# Designing a nanobody against RsfS

The target is ribosomal silencing factor RsfS from Ichthyocystis.

Target sequence: MDDLLHQLIINTLETHKAQDVVFLDTSSFSTIFDSMIVASVGNPRHVQALGRYLVEALRKDKYQIVGVEGEGDGNWILIDAGVTIIHIMLTEVREYYAIEELWNKSPGSSRK

Starting nanobody, numbered sequentially along the chain: EVQLVESGGGLVQAGGSLRLSCVASGIDIRFFEIAWYRQPPGNERDWVATIVAHQTEYADSVKGRFTVSRDNAKNTLYLQMNSLEPEDTATYYCWDRANDIWGQGTLVTVSS

Predicted structure:
């Protein structure tokens, strides 16, 4: 749990006009990461810009970035900040996958 | 429709190596948590390893011997198994946590 990290991520996303920012506590579903933040925007250039702004904000505050996926695509960017995974998606991509609903389903993970 | 198809199982002598593949369709494995499980004959499925984003975790029984990797261009997850022991004998499955979808499995038999 890192409230400062979550606050930085959410504030950065909202400052740069992300829509429908959702926080998910995933610690009961995953042992690798504790939380997931999902946000959407309306066009590919905005997806890419938001990804860059978030990476920059994380680095400025010296948070770990384990990796980034999808930087060049403009459809879906994943930022792996270690304990938190951030998804930035085109609205239509987010609706298609409904990723926050999938993670809210607790399948009784056998990770233990 | 999400599908996972395992392959690469077979008969191998103790001390040997084998690489399993899990080919995914209907999802982009860059953005999903995928795990390897195994089911020894007559037993329940046991967790083996997980990859999500850029992080991996392993069951204690396979650490140092098994390695998960990913080929994003082929949408394929791999399990490299080295220093195989008879207790590694099992049907190996990959699992998409978010969609709760299992592959059909691939049988690995380790003879002494």

All structures and outcomes here are computed, so they are plausible predictions that no measurement has confirmed.

## CDR1 and CDR2

Problem: The starting nanobody is the first working design. Its Phe31 rests against target Glu69, Gly70, Trp76 and Leu78, its Glu33 grazes target Phe33 and Trp103, and its Ala53 meets target Leu78 and Asp80. What does F31V/E33Y/A53S do?

Solution: The variant is predicted to bind far worse and is dropped. Val31 touches target Trp76, Leu78 and His87, Tyr33 meets Trp103, and Ser53 adds a hydrogen bond to Asp80. Binder Phe32 loses Trp76. Removing the Phe31 ring may loosen the packing, but no edit is isolated.

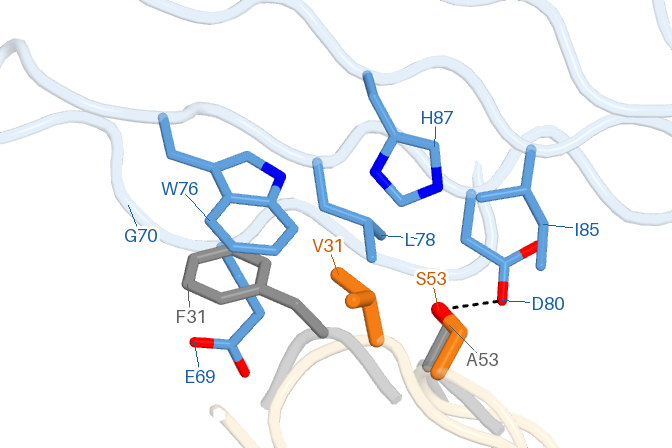
F31V and A53S near target Trp76, Leu78 and Asp80, with old side chains gray, new ones orange and target residues blue. The close-ups each come from a single predicted structure, whose polar contacts are dashed; the discussion ignores those that don't recur across predictions.

Problem: Binder Arg30 touches target Glu69 and forms a salt bridge with Asp73. Binder Gln55 touches target Ile32 and hydrogen-bonds to Asp80 and the Gly82 backbone. What if both change along with Phe31, in R30T/F31V/Q55K?

Solution: Predicted binding is much weaker, so the working design stays. The model cannot place this variant reliably, leaving no contacts to explain the loss.

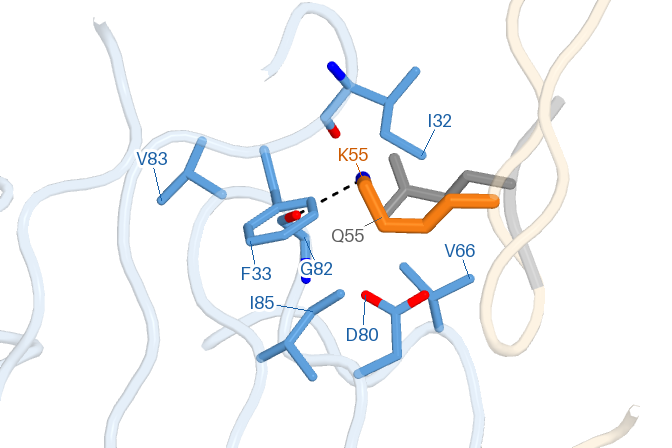
Q55K beside target Ile32, Asp80 and Gly82.

Problem: What does R30S alone do, replacing the arginine that pairs with target Asp73?

Solution: It is predicted to weaken binding and is set aside. Ser30 still touches target Glu69, but the salt bridge is gone, which probably accounts for the cost.

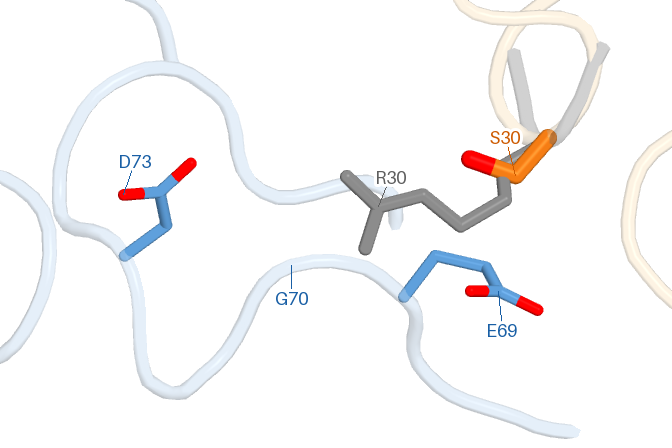
R30S near target Glu69 and Asp73.

Problem: Binder Phe31 lies against target Trp76 and Leu78, with acidic residues nearby. How does F31R fare?

Solution: It is predicted to bind far worse and is discarded. Arg31 keeps both neighbors, pairs with target Asp73 and hydrogen-bonds to the Trp76 backbone, but loses Glu69 and Gly70. New polar bonds apparently cannot replace a flat, nonpolar ring here.

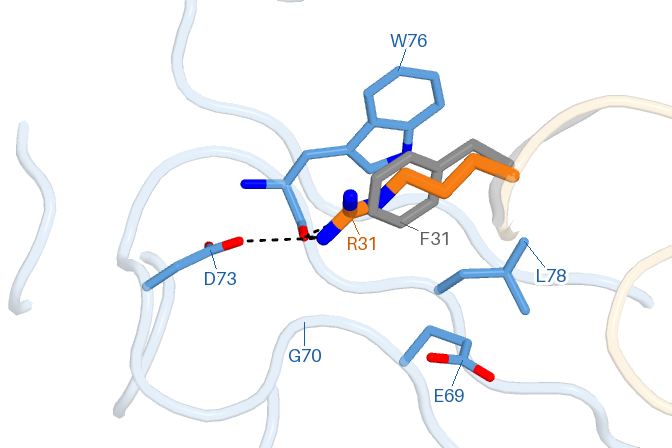
F31R among target Asp73, Trp76 and Leu78.

Problem: Binder Gln55 reaches both target Asp80 and Gly82. What happens when Q55N shortens it by one carbon?

Solution: Predicted binding weakens, so glutamine stays. Asn55 keeps target Ile32 and the hydrogen bond to Asp80, but loses the Gly82 bond and its packing against Asp80. The amide seems to need the longer reach.

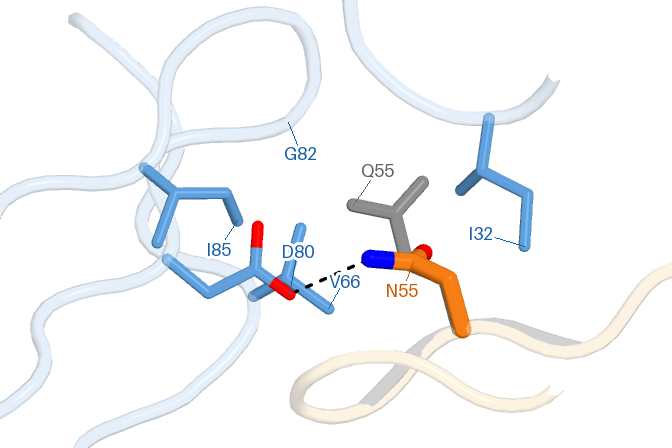
Q55N with target Ile32, Asp80 and Gly82.

Problem: R30N puts a neutral amide where arginine meets target Glu69 and Asp73. What follows?

Solution: This variant is predicted to bind worse and is not kept. Like serine, Asn30 retains only target Glu69, again suggesting that the salt bridge matters.

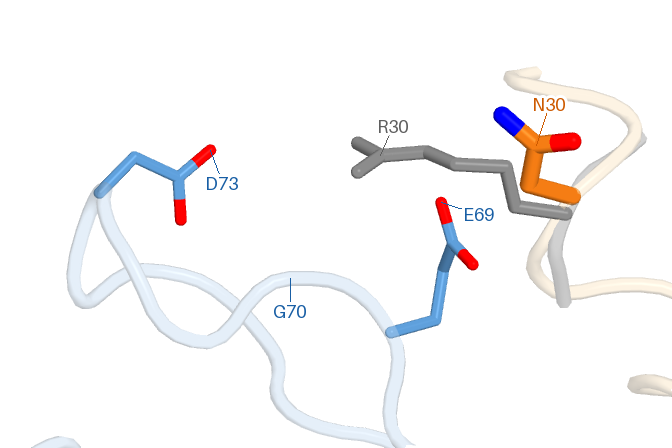
R30N beside target Glu69 and Asp73.

## CDR3 and its neighboring loops

Problem: Binder Ala98 sits against target Leu102. What does adding a hydroxyl with A98S do?

Solution: Predicted binding is about the same, and alanine stays. Ser98 only brushes target Leu102 and Trp103, so its hydroxyl seems to find no useful partner.

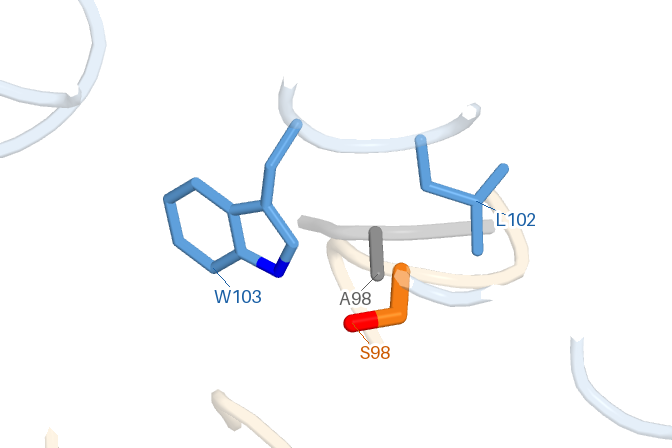
A98S near target Leu102 and Trp103.

Problem: Binder Arg30 pairs with target Asp73, binder Phe32 leans on target Trp76 and Tyr97, and binder Asp100 grazes target Pro107. What comes of R30E/F32S/D100T?

Solution: The edits are predicted to weaken binding greatly and are dropped. Glu30 hydrogen-bonds to the target's Gly70 backbone but sits beside negatively charged Glu69. Ser32 and Thr100 make no lasting contact, and binder His54 trades packing against target Val68 for a bond to its backbone. Charge repulsion and the missing ring are both plausible causes.

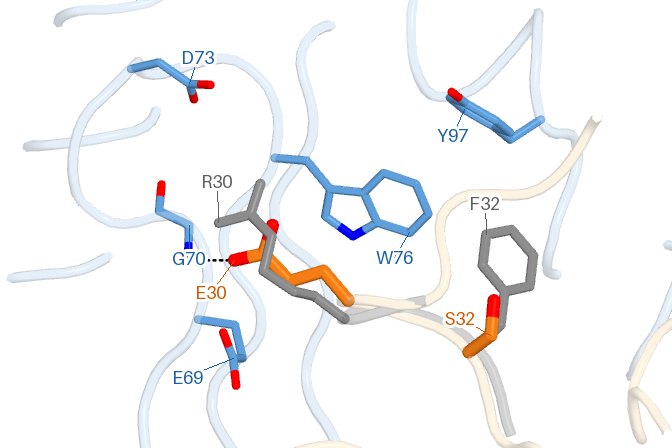
R30E and F32S with target Glu69, Asp73, Trp76 and Tyr97.

Problem: Binder Glu33 hardly reaches target Phe33 and Trp103. Does shortening it with E33D matter?

Solution: Predicted binding is essentially unchanged, and the edit is not adopted. Asp33 merely skims target Trp103, so neither acid appears to contribute much.

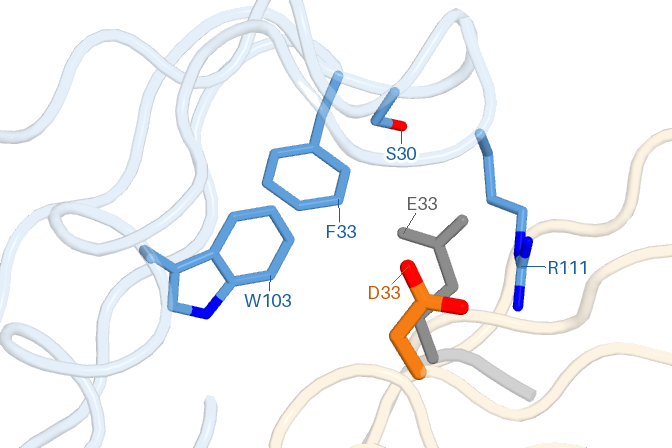
E33D near target Phe33 and Trp103.

Problem: Binder Ala53 and Gln55 both contact target Asp80, while binder Glu57 hydrogen-bonds to target Thr31 and touches Ile32. How does A53N/Q55E/E57Y do?

Solution: It is predicted to bind much worse and is set aside. No dependable arrangement of the complex emerges, so contacts cannot say why. An acid at position 55 might repel target Asp80.

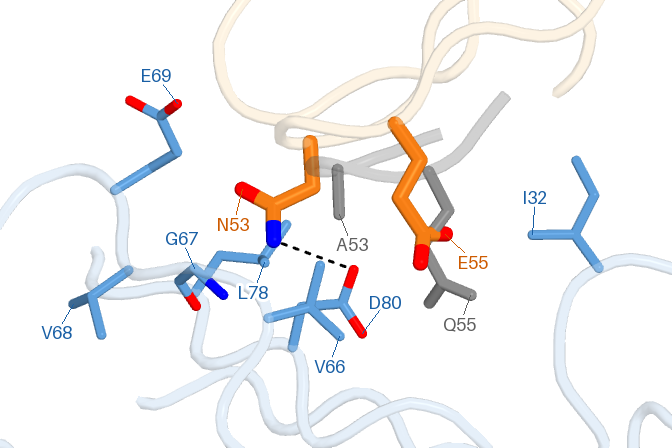
Q55E and A53N near target Ile32, Leu78 and Asp80.

Problem: Binder Asp100 has only a glancing contact with target Pro107. What does the large ring of D100W change?

Solution: Predicted binding holds level, and aspartate stays. Trp100 does settle against target Pro107, but that contact near the target's tail seems to be worth little.

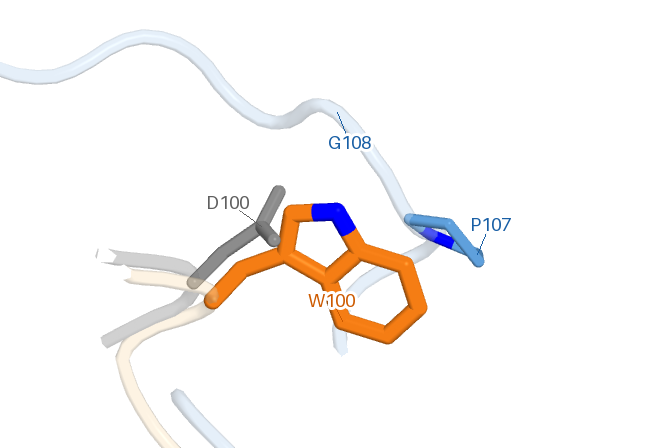
D100W beside target Pro107 and Gly108.

## The target's Val66 to Glu69 strand and Trp76

Problem: Binder His54 lies along target Val66 to Glu69, hydrogen-bonding to Glu69 and, through its backbone, to Asp80. F31I/H54V/D100M changes it together with the ring against target Leu78 and the acid near Pro107. What results?

Solution: Predicted binding falls sharply, and the variant is discarded. The nanobody shifts: Ile31 meets target Trp76, Ile99 and Trp103, Val54 loses Val68 and the Glu69 hydrogen bond, and Met100 touches Pro107. Binder Asp28 takes over Trp76 and Tyr97 from binder Phe32, while Arg30 moves from Glu69 to Trp76. Branched side chains may fit poorly where the flat rings sat, though the edits cannot be separated.

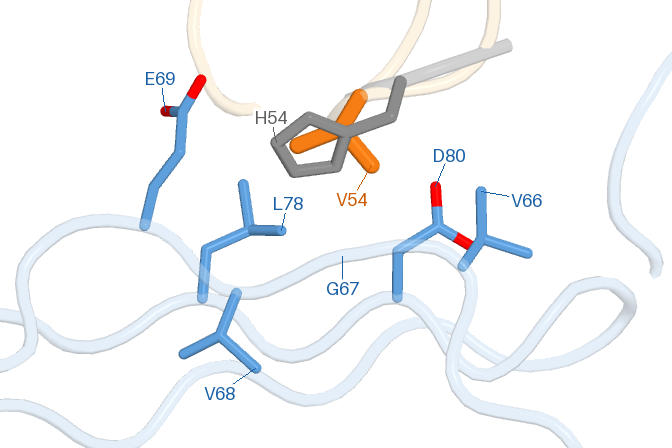
H54V alongside target Val66 to Glu69 and Asp80.

Problem: Binder Phe32 contacts the rings of target Trp76 and Tyr97. What is the effect of F32T?

Solution: It is predicted to bind worse, so phenylalanine stays. Thr32 has no stable contact, probably because it is too short to reach those rings.

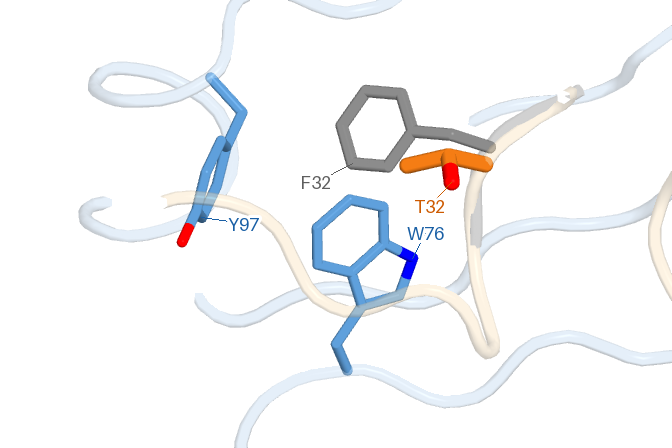
F32T near target Trp76 and Tyr97.

Problem: Binder Arg97 touches target Phe29 and Trp103 and hydrogen-bonds to the Phe29 backbone. What if R30N/H54F/R97Q replaces it, along with the partner of target Asp73 and the histidine on the strand?

Solution: Predicted binding barely moves, and the working design stands. Asn30 loses target Asp73, and binder framework residue Arg70 loses its salt bridge to Glu69. Gln97 keeps Trp103 and the hydrogen bond, while Phe54 covers the strand and Asp80. Since R30N alone is harmful, something in the other edits probably compensates.

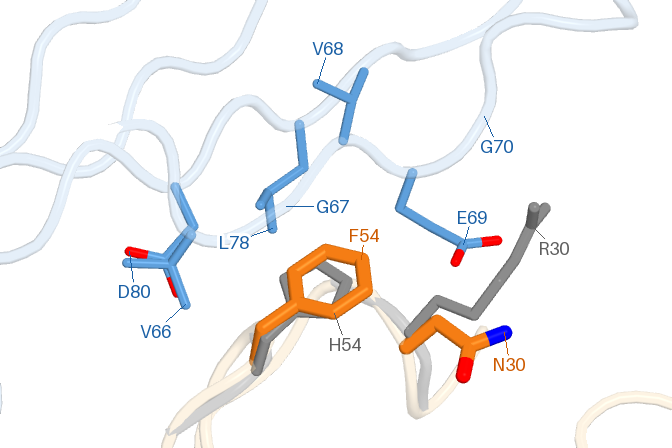
H54F and R30N with target Val66 to Gly70 and Asp80.

Problem: What does H54F do by itself, replacing the histidine that hydrogen-bonds to target Glu69?

Solution: It is predicted to strengthen binding and joins the working design. Phe54 gives up that bond, keeps the strand contacts and its backbone bond to target Asp80, and adds packing against Asp80. Binder Arg30 gains a salt bridge to Glu69. The larger ring may cover the strand better while freeing Glu69 for arginine.

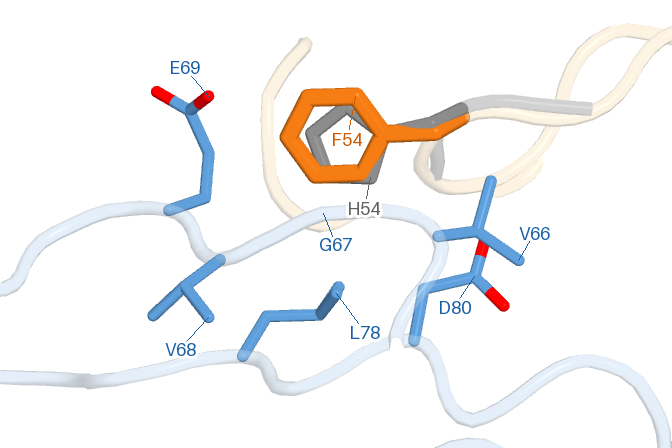
H54F alongside target Val66 to Glu69 and Asp80.

## Around the target's Tyr97 and Trp103

Problem: Binder Asp28 has no regular partner, binder Arg97 contacts target Phe29 and Trp103, and binder Ala98 touches target Leu102. How does D28P/R97G/A98F compare with the new working design?

Solution: It is predicted to bind better, and all three edits carry forward. Pro28 rests on target Trp76 and Tyr97, Gly97 makes no lasting contact, and Phe98 meets target Ile99 and Trp103. Added nonpolar packing plausibly outweighs the lost arginine contacts, but no single edit can be credited.

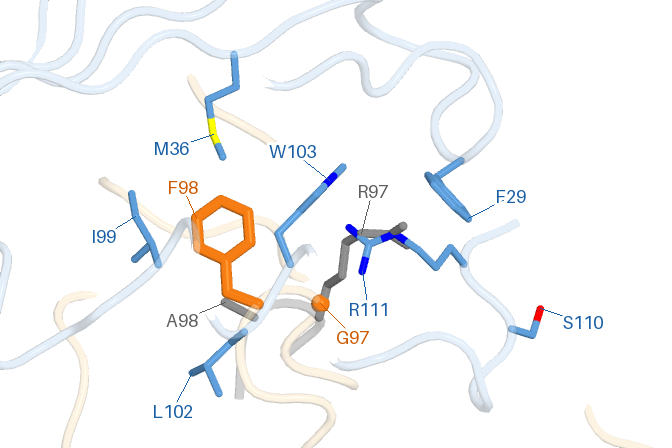
A98F and R97G near target Phe29, Ile99, Leu102 and Trp103.

Problem: Binder Glu33 still only brushes target Phe33 and Trp103. What does E33Y do here?

Solution: The edit is predicted to strengthen binding and is kept. Tyr33 fits against target Ser30, Phe33 and Trp103. Binder Gly97 gains a backbone hydrogen bond to target Trp103, and binder Phe98 reaches target Met36. A ring probably suits these aromatic neighbors better than an acid does. The first variant also contained E33Y, so its companion edits or different background may have hidden the benefit.

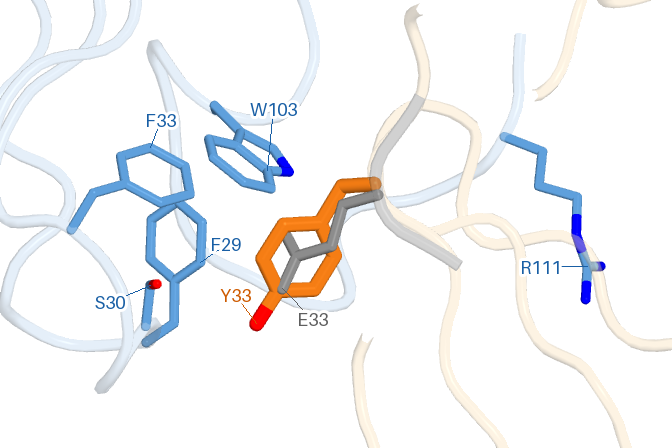
E33Y among target Ser30, Phe33 and Trp103.

## The whole interface

The best design carries D28P/E33Y/H54F/R97G/A98F and is predicted to bind far better than the starting nanobody.

Final sequence: EVQLVESGGGLVQAGGSLRLSCVASGIPIRFFYIAWYRQPPGNERDWVATIVAFQTEYADSVKGRFTVSRDNAKNTLYLQMNSLEPEDTATYYCWDGFNDIWGQGTLVTVSS

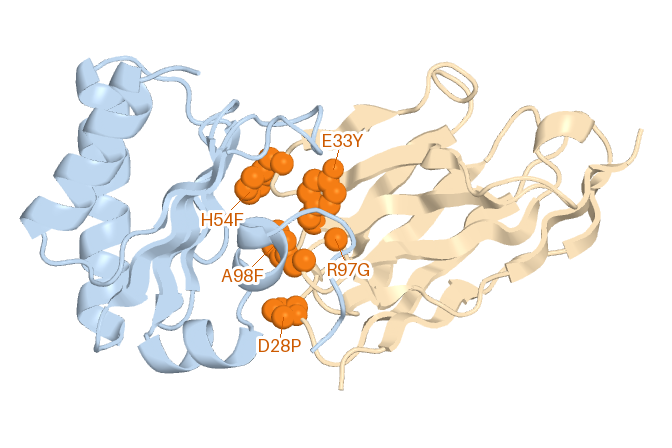
The final complex, with the target pale blue, the binder pale orange and side chains that differ from the start as orange spheres.

The predictions favor aromatic rings across the binder's face: Phe31 and Phe32 around target Trp76, Tyr33 against target Phe33 and Trp103, and Phe54 along the Val66 to Glu69 strand. Binder Pro28, Gly97 and Phe98 are favored as a group. Two polar binder positions appear to need length, with positive Arg30 reaching target Glu69 and Asp73, and neutral Gln55 reaching target Asp80 and Gly82.

The same predictions argue against replacing the rings at binder positions 31 and 32, shortening the side chains at 30 and 55 and, less certainly, placing acids beside target Glu69 or Asp80. Extra bulk at binder position 100 is expected to add little.